Designing an antibody Fv against a helix-turn-helix DNA binding domain protein

The target is a helix-turn-helix DNA binding domain protein from unclassified Caudoviricetes.

Target sequence, whose residues are written without a prefix: MNPRSDEEIAIVVKREEPAPGLSQAERLAVFGALNDKGRSARQIARVLCVDPRTITRWRRAARLTEES

Starting Fv, with heavy (H:) and light (L:) chains each numbered sequentially: VH: QVQLVQSGAEVKKPGASVKVSCKASGYTFDDYILNWMRQAPGQGLEWMGWIEPLDGVATYADKFQGRVTFTLDTSISTAYMELSRLRSDDTAVYYCARSLTGGPWGSLAYWGQGTLVTVSS VL: DVVMTQSPLSLPVTLGQPASISCRSSQSVLRRYGNNSLHWYLQKPGQSPQLLIYLASNRASGVPDRFSGSGSGTDFTLKISRVEAEDVGVYYCMQGLHLPETFGQGTKLEIK

This is the structural model for those sequences.
Amino acid sequence: MNPRSDEEIAIVVKREEPAPGLSQAERLAVFGALNDKGRSARQIARVLCVDPRTITRWRRAARLTEES
Amino acid sequence: QVQLVQSGAEVKKPGASVKVSCKASGYTFDDYILNWMRQAPGQGLEWMGWIEPLDGVATYADKFQGRVTFTLDTSISTAYMELSRLRSDDTAVYYCARSLTGGPWGSLAYWGQGTLVTVSS
Amino acid sequence: DVVMTQSPLSLPVTLGQPASISCRSSQSVLRRYGNNSLHWYLQKPGQSPQLLIYLASNRASGVPDRFSGSGSGTDFTLKISRVEAEDVGVYYCMQGLHLPETFGQGTKLEIK
């Protein structure tokens, strides 16, 4: 059940501004949406307020799941 | 003005290796994923993989896993593709390309001029 | 691997007439948040491919507005409203969602 989460994600993804205070689940959802748009690791990291290397690790982990 | 300039054509024998360079200019090198493709003569395009310059980690198409290596020299904004144990069906034009917005998922906006690698006995 | 099937493979067109190219993927290329990872390239004779359309419907910078893309999921279309001589070449669709990323076989557009 994610109607509120999907809408929250859509707002953050549309604005692409730093969004401190997201939960980890919300960060992963925003990561998925911005990665879907083809944003760079630095661009996503700025929005999520995390280190860019966190994004490259997440991107790699997501790819491994899709490959299996 | 984004530009990707590749090394010159190569002729190799079966069993050898080739290393193609791709020198980037006009953008911040480690902000954008670089992709490698090839195109056999008269044929379509084939994706080989990409490299994340930020952490230097490559992703390879399964077909090439174990034969191809992507590396970087960030001090000169240059990427390399090395393909080993060459066969005649590796004869192709090899391309590097940068994504439009820096991430994965295609949208390859900027392409190098291509490097013909000919593998013949 | 996701198979990208283009039709037609050969497309002779009279100057000034419309042209349409179909691309079908063996799996959906629509991501959760509504972006289709489907792109179109033109490779003019003797040149590297150039990006025409990204994410199914967005024109790349410098691409004339006579080019348009549409579709979602598995079925995509590239249209040229009025073909010009400079449009000659091979058109490729590409999916970027599933690894390995894959291209269609190409559609060769020629002026008859």

However plausible they seem, the structures and binding effects described here are computed predictions, not measurements.

Q: In round 1, does H:E52D leave the predicted affinity intact?

A: No, predicted affinity drops, so the starting Fv remains the working design. In CDR-H2, H:E52 rests against T56 and forms a salt bridge with R59. After the swap, the binder cannot be placed reliably. Aspartate keeps the charge but is one carbon shorter, which suggests that reach matters here.

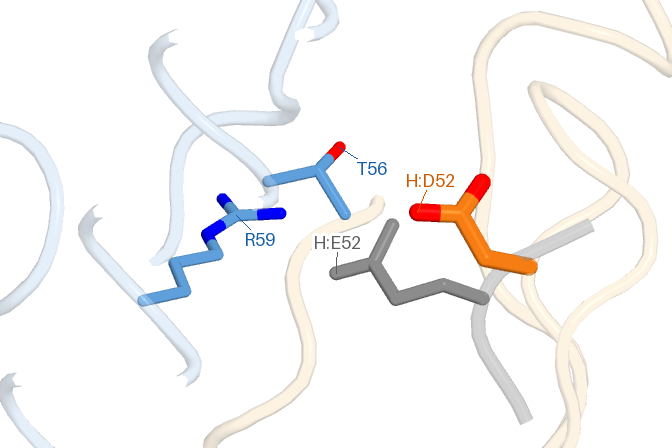
H:E52D beside T56 and R59, with the old side chain gray, the new one orange and target residues blue. In every panel, a dashed line is a polar contact in that particular model; only those that persist from model to model count as bonds in the text.

Q: If we introduce L:L97D in round 2, should we expect the binder to improve?

A: No, expect no meaningful change. This CDR-L3 leucine only grazes E66, and the aspartate finds no lasting partner, although L:Y33 gains a backbone hydrogen bond to D36. The position seems to contribute little, and the swap is set aside.

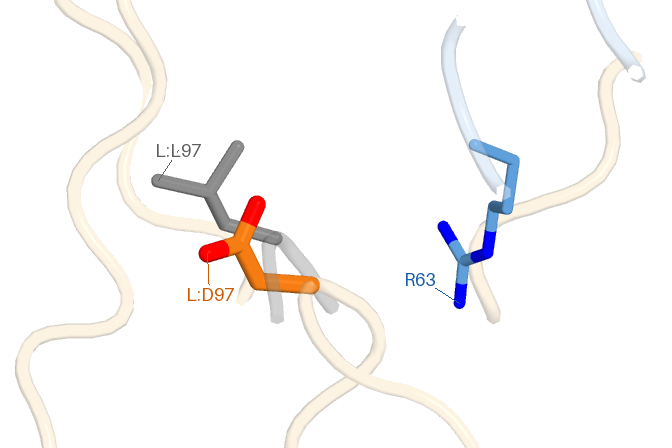
L:L97D, shown with target residue R63.

Q: With L:R31L in round 3, is the predicted binder stronger or weaker?

A: Neither; it is comparable to before. In CDR-L1, L:R31 lies against D36 and forms salt bridges with D36 and E66. Leucine still touches D36 but cannot pair charges. Nearby, L:N35 loses its hydrogen bond to D36, while L:Y33 gains a backbone one. These salt bridges appear dispensable, but the working design keeps its arginine.

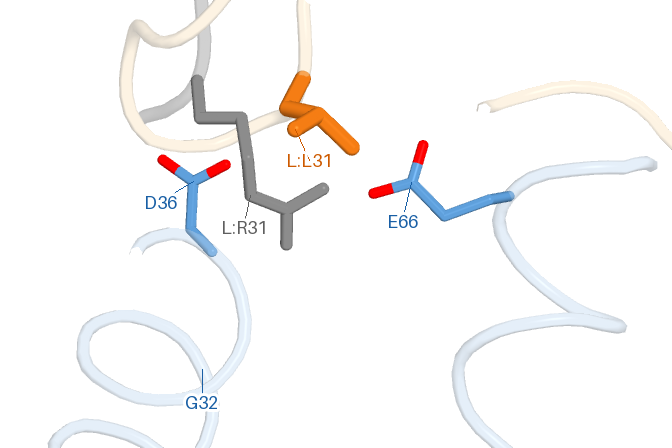
L:R31L, shown with G32, D36 and E66.

Q: Going by the predictions, can I order H:D55S with H:G102N in round 4 without losing binding?

A: No, predicted binding falls sharply, and both swaps are dropped. H:D55 in CDR-H2 touches and hydrogen-bonds to T56 and pairs with R60, while H:G102 in CDR-H3 skims G38, R39 and S40. The variant yields no dependable bound structure. Serine removes a charge and asparagine may crowd the target's loop, but their effects cannot be separated.

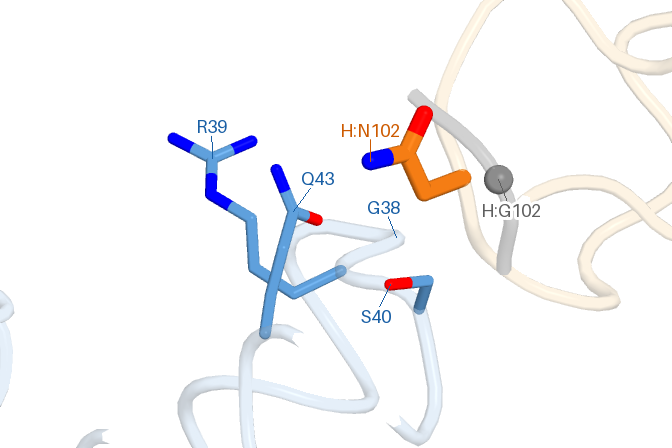
H:G102N, shown with G38, R39, S40 and Q43.

Q: For round 5, state whether H:T101N is favourable or unfavourable for predicted binding.

A: Neither; it looks neutral and is not kept. In CDR-H3, H:T101 hydrogen-bonds to the G38 backbone, and its main chain bonds to that of S40. Asparagine retains only the S40 bond, which needs no particular side chain, and H:W105 stops resting against N35. These losses seem tolerable.

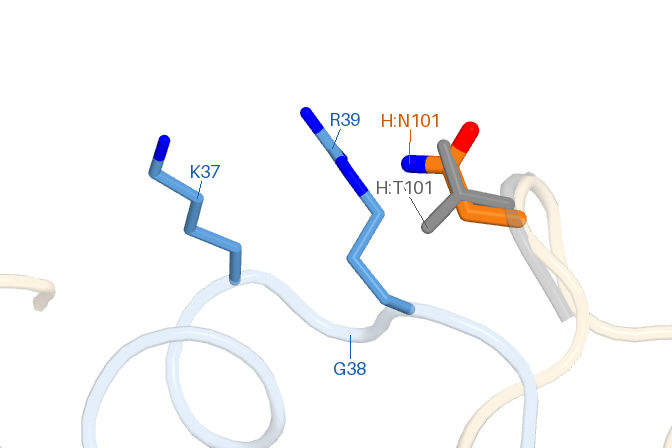
H:T101N, shown with K37, G38 and R39.

Q: Does H:G103N, in round 6, leave the modelled affinity intact?

A: Yes, modelled affinity is about the same. This CDR-H3 position trades a main-chain hydrogen bond with G38 for a bond to the N35 backbone. H:T101 loses its bonds to G38 and S40, and H:E52 its salt bridge with R59, so that bridge alone may not explain round 1. New contacts may compensate: H:D31 meets S40, and H:L54 and H:D55 meet R53. The glycine stays.

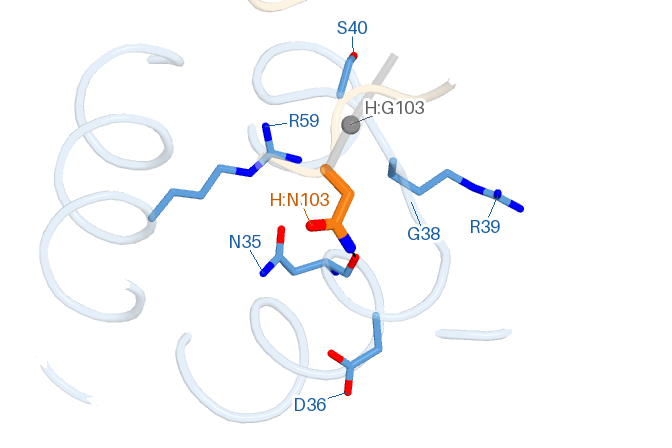
H:G103N among N35, D36, G38, R39, S40 and R59.

Q: Should we expect an improvement from L:E101F in round 7?

A: Yes, improvement is expected, and the swap joins the working design. Neither residue at this CDR-L3 position holds a consistent contact with the target. Elsewhere, H:L54 gains contact with R53 and H:T101 loses its main-chain bond with S40, which does not clearly explain the gain. Replacing a charge with a hydrophobic group might help the binder's own loops settle.

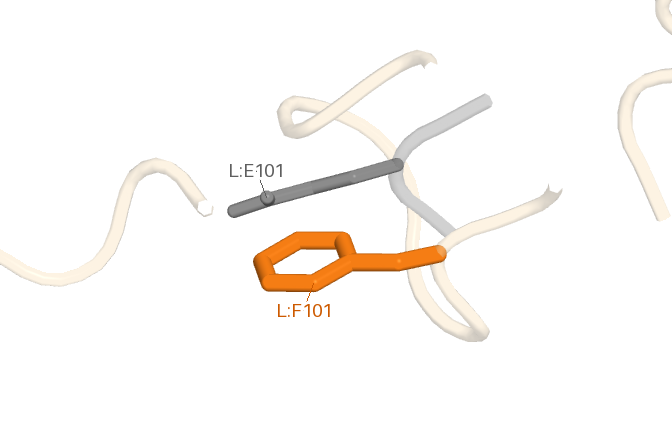
L:E101F, with no target residue near enough to draw.

Q: If H:P104D and H:W105Y are made together in round 8, would you predict a stronger or weaker binder?

A: Neither; the prediction is comparable, and the pair is left out. In CDR-H3, aspartate preserves the proline's contact with R59 and adds a salt bridge with R63. The tryptophan lies against N35 and D36 and bonds to the N35 backbone, whereas tyrosine touches D36 and G38 and bonds to their backbones. H:L54 shifts from R53 to T56, and L:R31 loses a bond to the D36 backbone. Gains and losses may cancel.

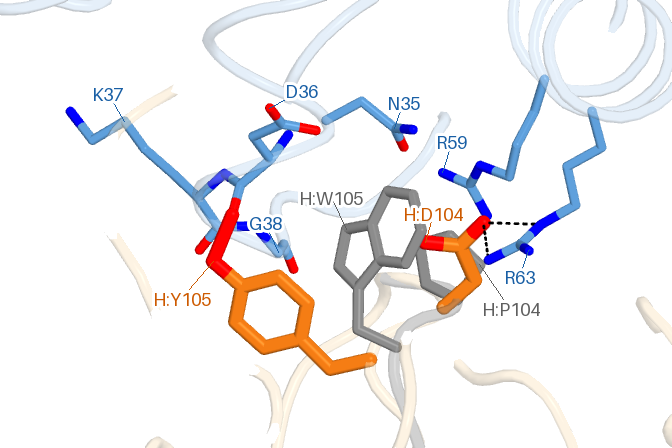
H:P104D and H:W105Y, shown with N35, D36, K37, G38, R59 and R63.

Q: Can I order H:G102R in round 9 and expect to keep binding?

A: No, expect a large drop, so the swap is discarded. The glycine sits at the edge of contact with G38, R39, S40 and R59, and with arginine no convincing complex emerges. A long, positive side chain probably fits poorly beside this loop and its arginines, or CDR-H3 may need glycine's backbone flexibility.

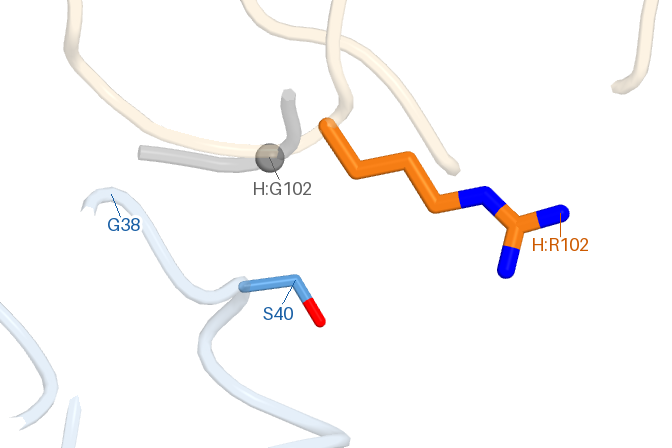
H:G102R, shown with G38 and S40.

Q: Is L:N35Q, in round 10, favourable or unfavourable for computed binding?

A: Favourable, and it is carried forward alongside L:E101F. The CDR-L1 asparagine hydrogen-bonds to D36, whereas the longer glutamine only brushes D36 and K37. Meanwhile, H:P104 gains a backbone hydrogen bond to R63. Since the swapped residue itself gives up a bond, the benefit may be indirect, perhaps a small change in how the Fv sits.

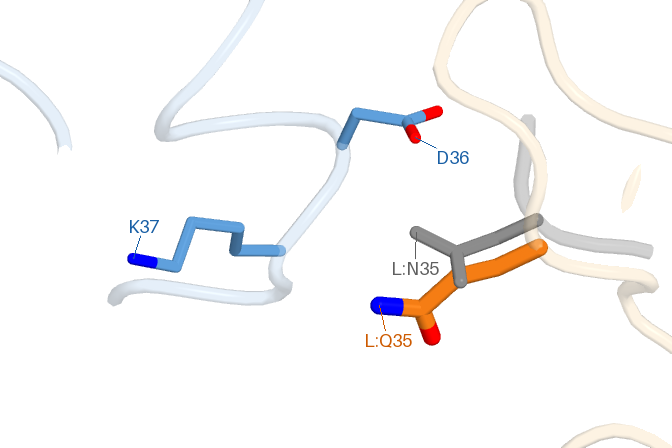
L:N35Q, shown with D36 and K37.

Q: In round 11, does H:L54R leave the predicted affinity intact?

A: No, predicted affinity drops steeply, and the leucine stays. In CDR-H2, H:L54 nestles against P52 and R53, but the arginine variant has no trustworthy placement. A likely reason is that it replaces a compact hydrophobic contact with a positive charge next to R53.

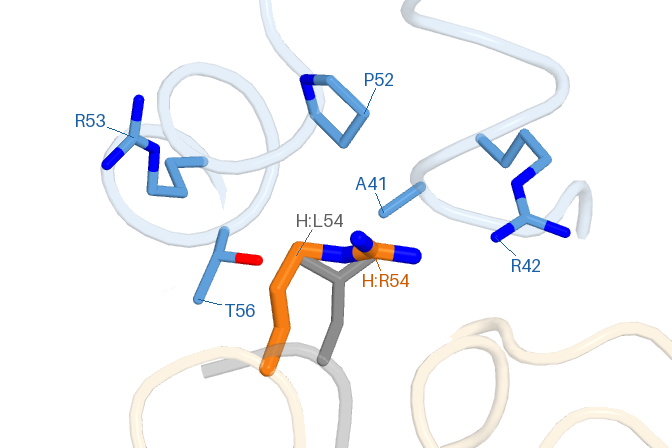
H:L54R among A41, R42, P52, R53 and T56.

Q: If we introduce H:P104D with L:F101I in round 12, should we expect the binder to improve?

A: Yes, improvement is expected, and both enter the working design. The proline touches N35 and R59 and has a backbone hydrogen bond to R63. Aspartate stays against R59 and forms a salt bridge with R63, a natural match for this basic helix. H:W105 moves its backbone-directed bond from N35 to D36 and now lies against K37 and G38 instead of N35 and D36. L:I101, like phenylalanine, has no persistent target partner. The salt bridge is an appealing explanation, but neither swap is tested alone, and H:P104D brings no net gain in round 8's pairing.

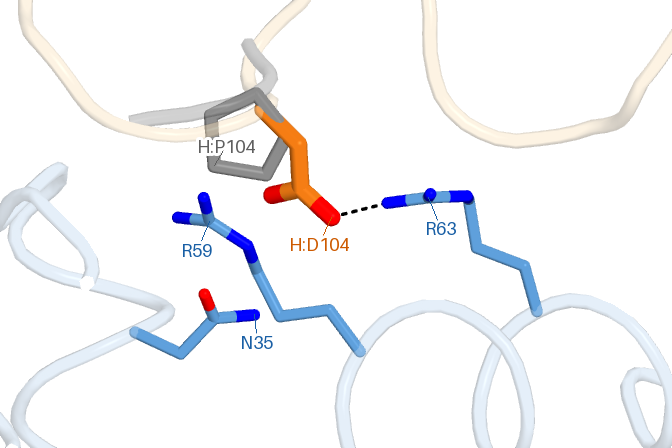
H:P104D, shown with N35, R59 and R63.

Q: With H:T101V and H:G102D in round 13, would you predict a stronger or weaker binder?

A: Much weaker, by prediction, and neither swap is kept. Beforehand, H:T101 bonds to the G38 backbone and H:G102 lightly touches G38 through A41 and R59. Afterwards, the binding arrangement is uncertain. Valine removes a hydroxyl and could contribute, but rounds 4 and 9 cast suspicion on losing the glycine, even to an acid near arginines.

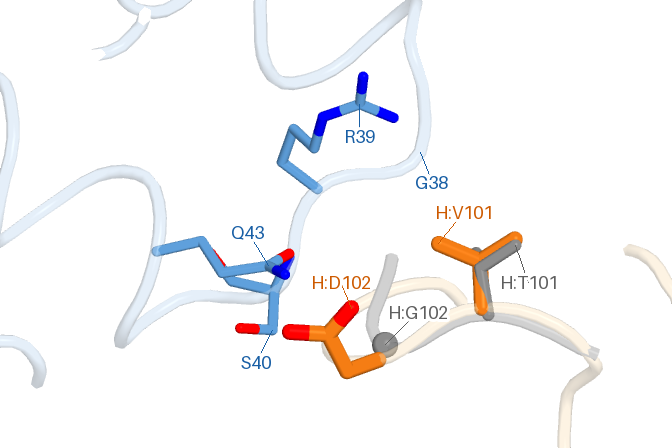
H:T101V and H:G102D laid onto the earlier design's pose, with G38, R39, S40 and Q43.

Q: Can I order H:V57W in round 14 without a predicted loss of binding?

A: Yes, binding is expected to hold steady. Valine and tryptophan both lean on R60 from CDR-H2, and no other contact changes. There seems to be room for the large ring but no reward, so the working design keeps valine.

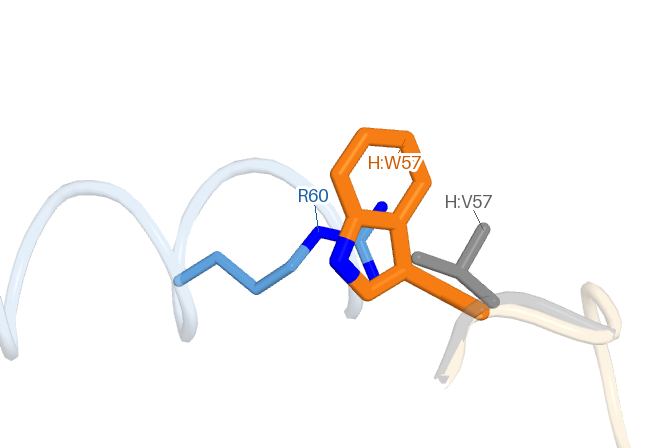
H:V57W, shown with R60.

Q: For round 15, state whether H:D104Q is favourable or unfavourable for predicted binding.

A: Strongly unfavourable, so the aspartate stays. Glutamine still touches R59, but the salt bridge with R63 gives way to a backbone hydrogen bond. H:W105 also loses its bond to the D36 backbone and its contacts with K37 and G38. This suggests that, in this design, aspartate both pairs with R63 and helps position the neighbouring tryptophan.

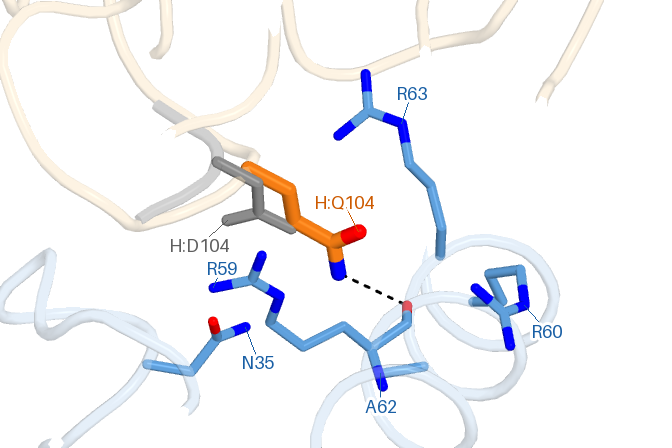
H:D104Q among N35, R59, R60, A62 and R63.

The best design overall is the working design from round 12, which differs from the start by H:P104D, L:N35Q and L:E101I. It is predicted to be far better than the starting Fv, and its interface is modelled with confidence.

Final design: VH: QVQLVQSGAEVKKPGASVKVSCKASGYTFDDYILNWMRQAPGQGLEWMGWIEPLDGVATYADKFQGRVTFTLDTSISTAYMELSRLRSDDTAVYYCARSLTGGDWGSLAYWGQGTLVTVSS VL: DVVMTQSPLSLPVTLGQPASISCRSSQSVLRRYGQNSLHWYLQKPGQSPQLLIYLASNRASGVPDRFSGSGSGTDFTLKISRVEAEDVGVYYCMQGLHLPITFGQGTKLEIK

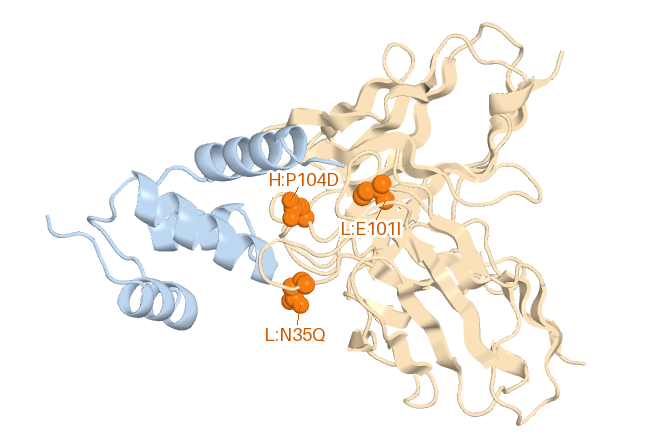
The whole final complex, with the target pale blue, the binder pale orange and side chains that differ from the start as orange spheres.

Against this target, the predictions favour acidic heavy-chain residues facing the arginines: H:D30 and H:D31 at R42, H:E52 at R59, H:D55 at R60 and H:D104 at R63. Hydrophobic contacts accompany them, with H:L54 against R42, P52 and R53, and either valine or tryptophan at H:57 against R60. H:T101, H:G103 and H:W105 hydrogen-bond to the target backbone at G38 or D36, though these positions tolerate some change.

On the light chain, L:R31 and L:Y33 cover the area around D36, and L:L99 joins H:W50 against R63. The predictions also favour glutamine at L:35 and a hydrophobic residue at L:101, despite little or no direct contact. They argue against shortening H:E52, putting a positive charge at H:54, exchanging H:D104 for glutamine, or replacing H:G102, where every variant tried, alone or paired, fares far worse.